Computed effects of side-chain replacements in a 93-residue minibinder against a Sphingomonas response regulator

The surface covered by the binder combines one face of a target helix with a neighbouring loop. The helix face is largely greasy, built from alanine, leucine and isoleucine, with aspartates at its edges; the loop adds two prolines, a phenylalanine, a valine and a further aspartate. The target is a response regulator from Sphingomonas, a member of a family of bacterial signalling proteins, and the sequence shown may be one domain of it. All structures and all effects described here were computed from models and interface scores; nothing was measured at the bench.

Target sequence: MTVRTLLIDDDPDTRAIVALALDLHPDFAVAAVSRLDAADTLRRGVDAFDLILLDMKTSDMSAGALVGTVRQWSSSAAIPVLILSPKHSDAERSYRSAGAQGVIAKPFDPVALPDRVLDMLEPFGAPARRSAG

Starting binder sequence: SEELSEEEELILAKMKLKMLEVFQFFYSKGFSLSSPEGKREFVSYLRNNPEELEIYKELWREVKEHGLESAKSPIVKLVFKFLKELMEELEQQ

Backbone model:
Amino acid sequence: MTVRTLLIDDDPDTRAIVALALDLHPDFAVAAVSRLDAADTLRRGVDAFDLILLDMKTSDMSAGALVGTVRQWSSSAAIPVLILSPKHSDAERSYRSAGAQGVIAKPFDPVALPDRVLDMLEPFGAPARRSAG
Amino acid sequence: SEELSEEEELILAKMKLKMLEVFQFFYSKGFSLSSPEGKREFVSYLRNNPEELEIYKELWREVKEHGLESAKSPIVKLVFKFLKELMEELEQQ
């Protein structure tokens, strides 16, 4: 199963590193955009994505505001959002309360990143876990 | 119409994999990619590991022989800039 991923990141170096790590993993298809282009990308094809990776800068005021902005661009999607967070951010609990699926601290191990993302997309941890409704 | 040959695609794949190894080295030491200290440590590592150093030298040679330094991809431009700086640092000694 391919995880169609939209990476929203204004830092060209981080965008390239994340896109490279995901591109080399067979379970990912990645489109990387700046914040400027993200709104139009999501409006054109909200159903085209299974995951949003959202880069948070040290200058960002609030994880909740950032996630809320991205949710407005998608208009109706319950697409999981994972936040790439600067190292000294204390925003981990606010990401969850804002509706983010999780947070990945920067710097991160680029080789391990895809498997870490897959683990975070599981509601209850390991990929083999099941929960009947 | 510009289309990469199979050989050029292989060189590019090697560049991408090697750049991931560089990123992982910097990560393991706690350095950002722009860190001068990280670059010096990586150069020192390569000088103490001549078989690994030769792999980077050969990759650099292949990149130049195939003109891949003018690639449009942001990832390839980043890798090329880093390899060039690395080779310049190694030639100082």

On the target, the helix face runs from D13 to L24, and the loop contribution comes from P107 to V111, with D11 close by. The starting binder could not be placed on this surface with confidence, so no contacts can be given for its residues. Each variant below was compared with the current lead, which at first was this starting binder.

The first variant carried F23->E, in the binder's first helix. What F23 touched was unknown, for want of a reliable placement. Computed binding went down. The variant could not be placed reliably either, so contacts offer no explanation, though exchanging a large greasy ring for a negative charge would be expected to suit a greasy surface poorly. The starting binder remained the lead.

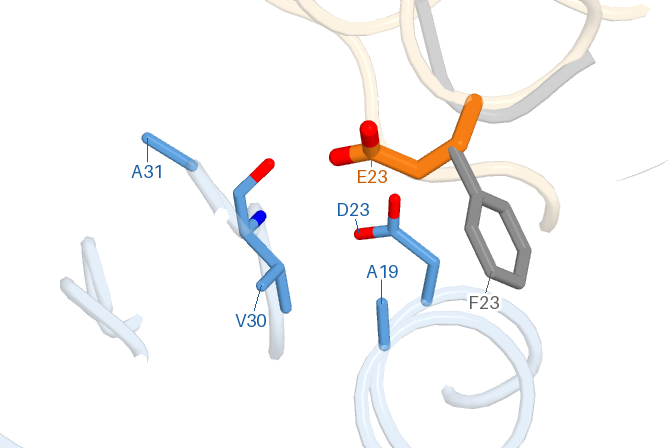
Close-up of F23->E, with the old binder laid onto the new pose; the old side chain is gray, the new one orange, and target residues A19, D23, V30 and A31 are blue. In every panel, a dashed line is a polar contact in that particular model; the discussion ignores those that don't recur across predictions.

The next variant paired Q24->I with Y27->S, again in helix 1 and again without known contacts for the old residues. With both in place, computed binding fell. No trustworthy contacts emerged for I24 or S27, and the two effects cannot be separated. One replacement removed a polar amide and the other an aromatic ring, and either loss might have mattered. Neither was kept.

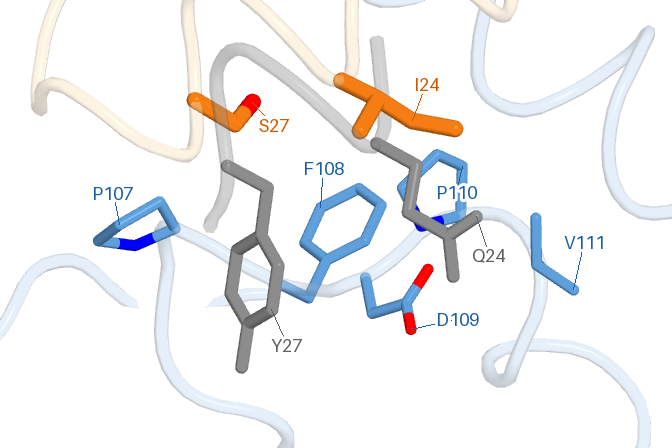
Close-up of Q24->I and Y27->S near target residues P107, F108, D109, P110 and V111.

In another double variant, F23->Y added a hydroxyl to the ring at 23 while Q24->D put an acid in place of the neutral amide at 24. The contacts of both original residues were still undefined. The result was a drop in computed binding, and the lead did not change. The new side chains had no dependable placement. A negative charge at 24 could plausibly be unwelcome near the target's own acid D109, but the pairing leaves this open.

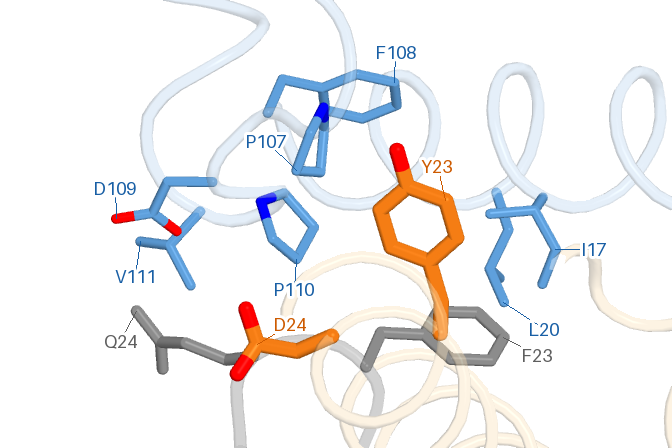
Close-up of F23->Y and Q24->D near target residues I17, L20, P107, F108, D109, P110 and V111.

Two tryptophans were then introduced together, L20->W and F23->W, one helical turn apart in helix 1. Nothing definite was known of what L20 or F23 touched. Computed binding declined once more, and the pair was set aside. Without a confident placement the cause stays unresolved; the added bulk may simply have been hard to accommodate.

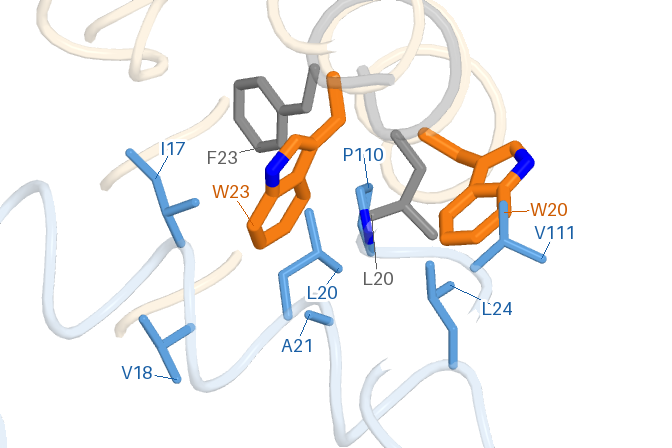
Close-up of L20->W and F23->W near target residues I17, V18, L20, A21, L24, P110 and V111.

The following variant held a single replacement, S28->L, near the end of helix 1, where a small polar residue gave way to a larger greasy one. The contacts of S28 were not known. Computed binding went up by a large margin, and L28 was carried forward in the current lead. The complex could now be placed, yet L28 itself made no steady contact with the target. Its benefit was therefore presumably indirect, and the contacts do not show how it arose.

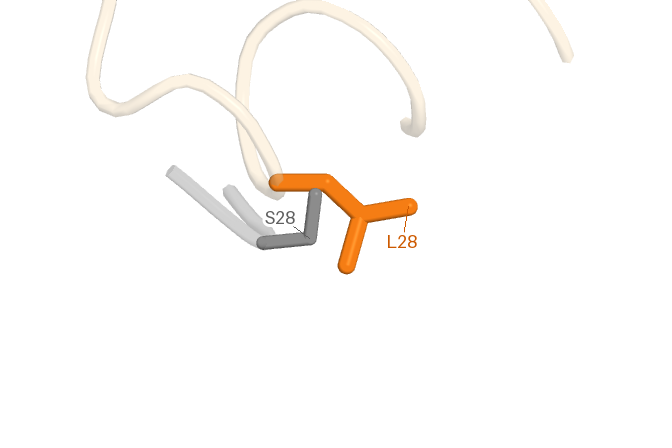
Close-up of S28->L, with no target residue close enough to be drawn.

Two greasy residues were next exchanged for basic ones: L17->R in helix 1 and L33->K in the loop that follows. In the lead, L17 only grazed the target's L24, while L33 lay against D13 and I17. Computed binding rose, and both replacements were retained. R17 now rested more fully against L24. K33 formed a salt bridge with D11 and a hydrogen bond to T14, and lay against D13, T14 and I17. A positive charge beside the acids D11 and D13 is a likely source of the gain, although the variant does not separate K33 from R17.

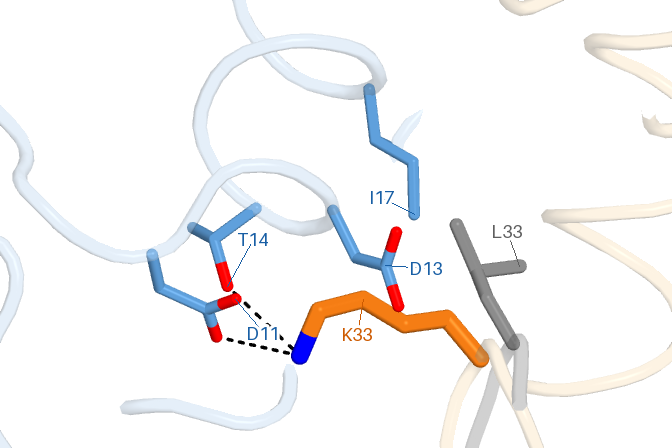
Close-up of L33->K near target residues D11, D13, T14 and I17.

The variant after that combined M19->W with L20->Y. In the lead, the binder's M19 made only slight contact with the target's L20, whereas the binder's L20 was buried among L20, A21, L24, P110 and V111. Computed binding went down sharply, so M19 and L20 stayed. The confident placement was lost, and no new contacts can be described. A larger, more polar side chain at 20 may have fitted the greasy pocket badly, but W19 could equally have contributed.

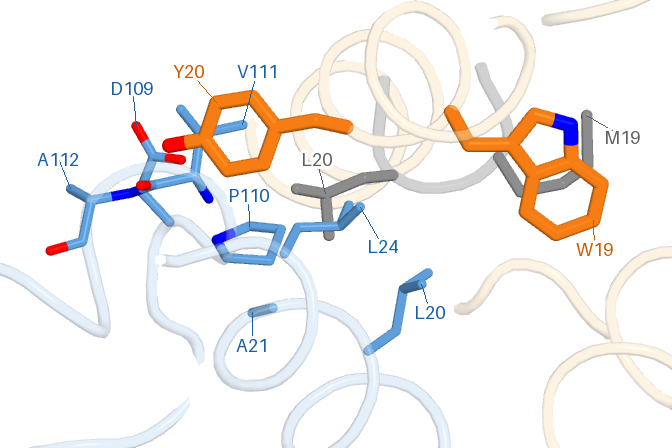
Close-up of L20->Y and M19->W, with the variant laid onto the earlier design's pose, near target residues L20, A21, L24, D109, P110, V111 and A112.

Attention then moved to helix 4, with I75->L and L78->F. I75 touched A19, L20 and D23 of the target, and L78 touched A16. Computed binding improved, and L75 and F78 both joined the lead. L75 kept the same three neighbours, while F78 reached D13 and I17 as well as A16. The wider greasy contact of the aromatic ring is a reasonable explanation, though the two replacements were never tested apart.

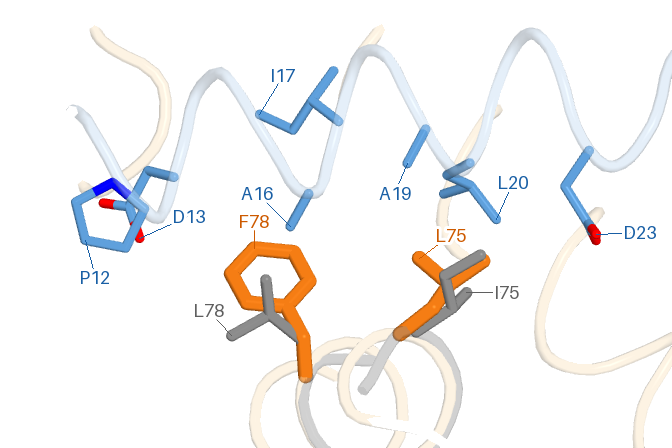
Close-up of I75->L and L78->F near target residues P12, D13, A16, I17, A19, L20 and D23.

Q24->S was tried alone. Q24 had been hydrogen-bonded to D109 and had lain against D109, P110 and V111. This shorter polar side chain brought a large fall in computed binding, and Q24 was kept. S24 touched only P110 and lost the hydrogen bond. Y27 also let go of D109, and K33 exchanged its contact with I17 for a salt bridge with D13. The serine was probably too short to replace what the glutamine had supplied.

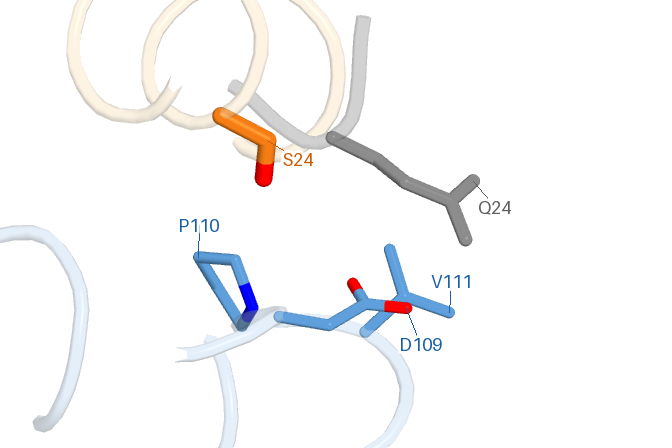
Close-up of Q24->S near target residues D109, P110 and V111.

F23->Y, seen earlier in a pair, was now made singly. F23 sat against the target's I17 and L20. Computed binding dropped steeply, and the phenylalanine remained in the lead. Y23 held on to I17 but not L20; nearby, Y27 lost P110 and S34 lost its hydrogen bond to D13. The added hydroxyl was probably a poor match for this greasy patch.

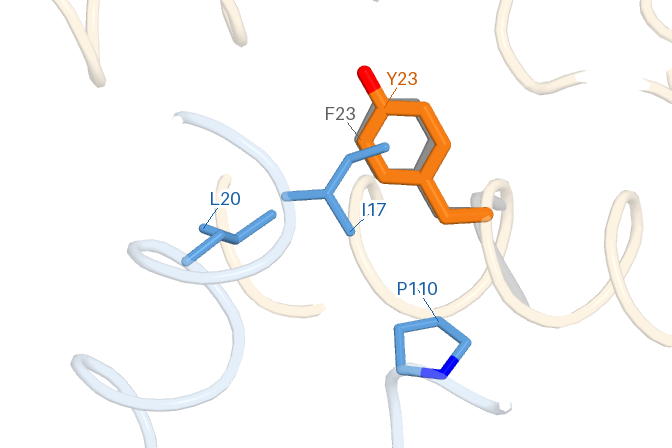
Close-up of F23->Y near target residues I17, L20 and P110.

The same phenylalanine was also exchanged for a flexible greasy residue, F23->M, starting from the same contacts with I17 and L20. There was again a large loss of computed binding, and the methionine was not adopted. M23 touched I17 only, and Q24 no longer lay against D109 or P110. Being greasy was evidently not sufficient here; the flat aromatic ring seems to have mattered.

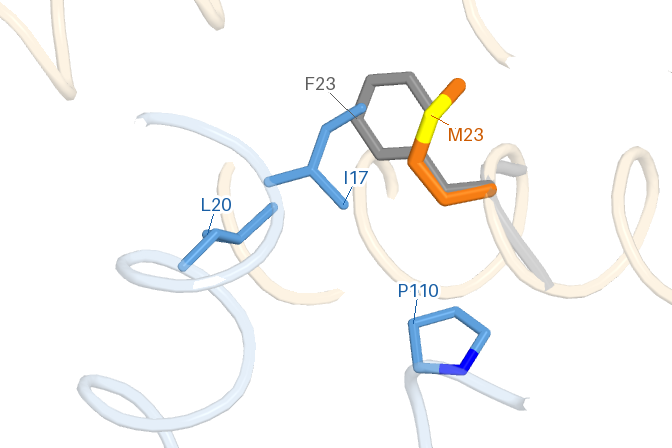
Close-up of F23->M near target residues I17, L20 and P110.

A related variant joined F23->M to M19->A, which shortened the side chain at 19. M19 had only brushed the target's L20, and F23 had held I17 and L20. Computed binding went far down, and neither replacement was taken up. A19 still brushed L20, and M23 this time touched both I17 and L20, so the direct contacts do not account for the size of the loss. Some contact was lost elsewhere, between Q24 and D109 and between F78 and I17.

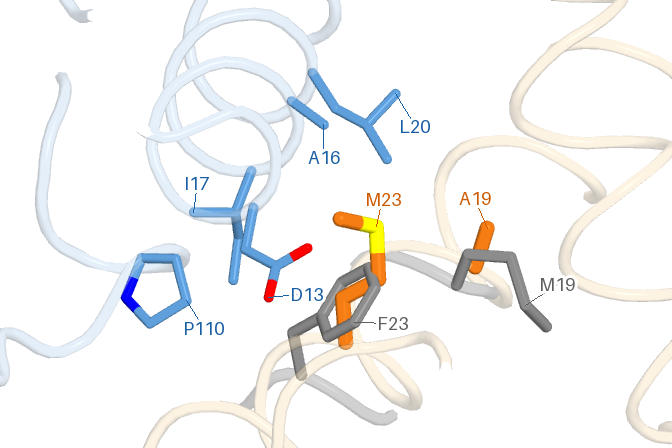
Close-up of F23->M and M19->A near target residues D13, A16, I17, L20 and P110.

F23->M also appeared with R40->K, a conservative exchange of one basic residue for another in helix 2. F23 began with its usual two neighbours, while R40 had no steady contact with the target. Computed binding was again much reduced, and the lead stood. M23 kept I17 alone, K40 touched nothing consistently, and V79 lost its contact with L20. The result resembles that of F23->M by itself, which suggests that the loss of the aromatic ring was again involved.

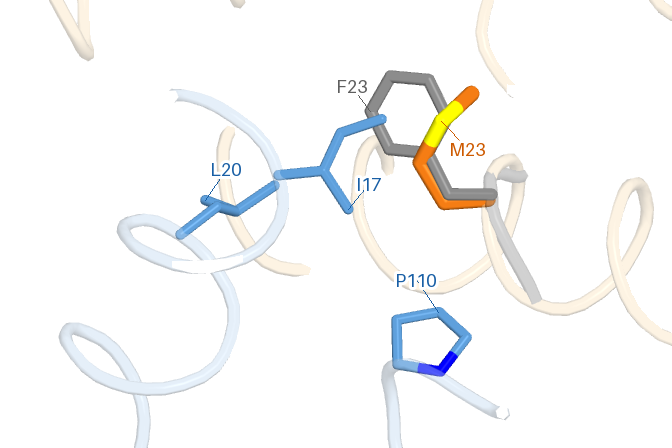
Close-up of F23->M near target residues I17, L20 and P110.

Another pair altered both greasy positions of helix 1, with L20->F and F23->L. The old L20 was surrounded by L20, A21, L24, P110 and V111 of the target, and F23 by I17 and L20. Computed binding went down by a wide margin, and both original residues were kept. F20 preserved all of the old contacts and added I17, but L23 touched A16 and I17 and lost L20. Q24 also lost its hydrogen bond to D109. The smaller, non-aromatic residue at 23 may be to blame, although the larger ring at 20 cannot be excluded.

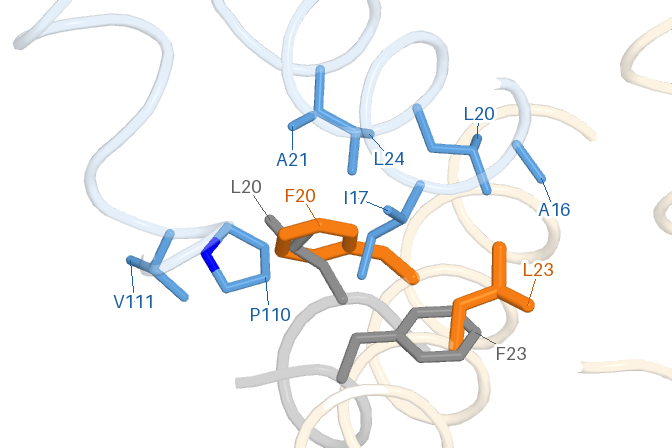
Close-up of L20->F and F23->L near target residues A16, I17, L20, A21, L24, P110 and V111.

M19->H and Q24->E were then made together. M19 touched L20 only lightly, while Q24 had its hydrogen bond to D109 and its contacts with D109, P110 and V111. Computed binding collapsed, and the lead was unchanged. No confident placement remained, so no contacts can be listed for H19 or E24. An acid facing D109 would be expected to repel it, but H19 may have played a part.

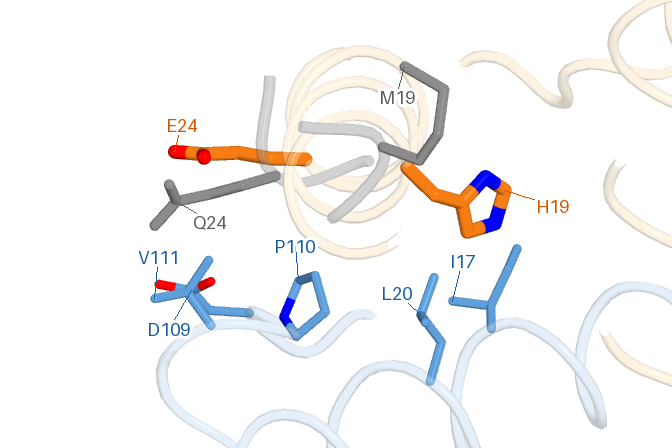
Close-up of Q24->E and M19->H near target residues I17, L20, D109, P110 and V111.

S34->R placed a long basic side chain in the loop after helix 1, where S34 had been hydrogen-bonded to D13. Computed binding was essentially unchanged, and S34 was retained. R34 formed a salt bridge with D13 in place of the hydrogen bond, while L75 lost its contact with A19. The new charge pairing may have been offset by that loss.

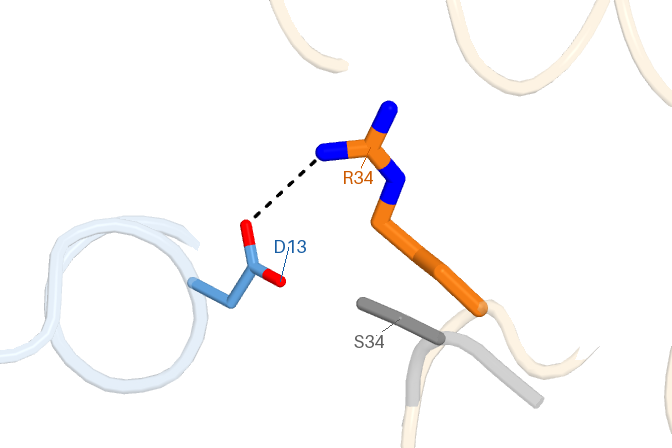
Close-up of S34->R near target residue D13.

The best design overall was therefore the lead carrying R17, L28, K33, L75 and F78, with computed binding far above that of the starting binder and a confidently predicted interface.

Final binder sequence: SEELSEEEELILAKMKRKMLEVFQFFYLKGFSKSSPEGKREFVSYLRNNPEELEIYKELWREVKEHGLESAKSPLVKFVFKFLKELMEELEQQ

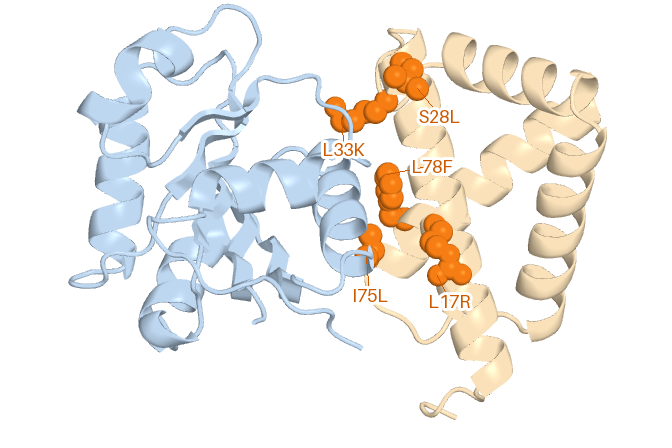
The whole final complex, with the target in pale blue, the binder in pale orange, and the side chains that differ from the start as orange spheres.

Taken together, the predictions favor a binder that lays a greasy helix face against the target's I17, L20, A21 and L24 and surrounds it with well-placed polar groups. Position 23 is the clearest case: phenylalanine was preferred, and glutamate, tyrosine and methionine each lowered computed binding when tried alone. At 20, leucine filled the pocket beside P110 and V111; tryptophan, tyrosine and phenylalanine all did worse, but always alongside a second replacement. At 24, a neutral glutamine that reaches D109 was favored. Serine failed alone, and isoleucine, aspartate and glutamate failed in pairs, so short side chains are best avoided and acids look risky. Y27 lay against the loop from P107 to P110 and is worth keeping, although its only replacement was made together with one at 24.

Near the acids D11 and D13, the predictions favor a basic residue at 33, with the caution that K33 arrived with R17. At 34, serine and arginine were about equally acceptable. K16, never altered, paired with D23. On helix 4, leucine at 75 and phenylalanine at 78 suited the greasy face around A16, I17, A19 and L20, with their shares of the gain unresolved. Finally, leucine at 28 was strongly favored without steadily touching the target, a reminder that a helpful position need not lie in the interface.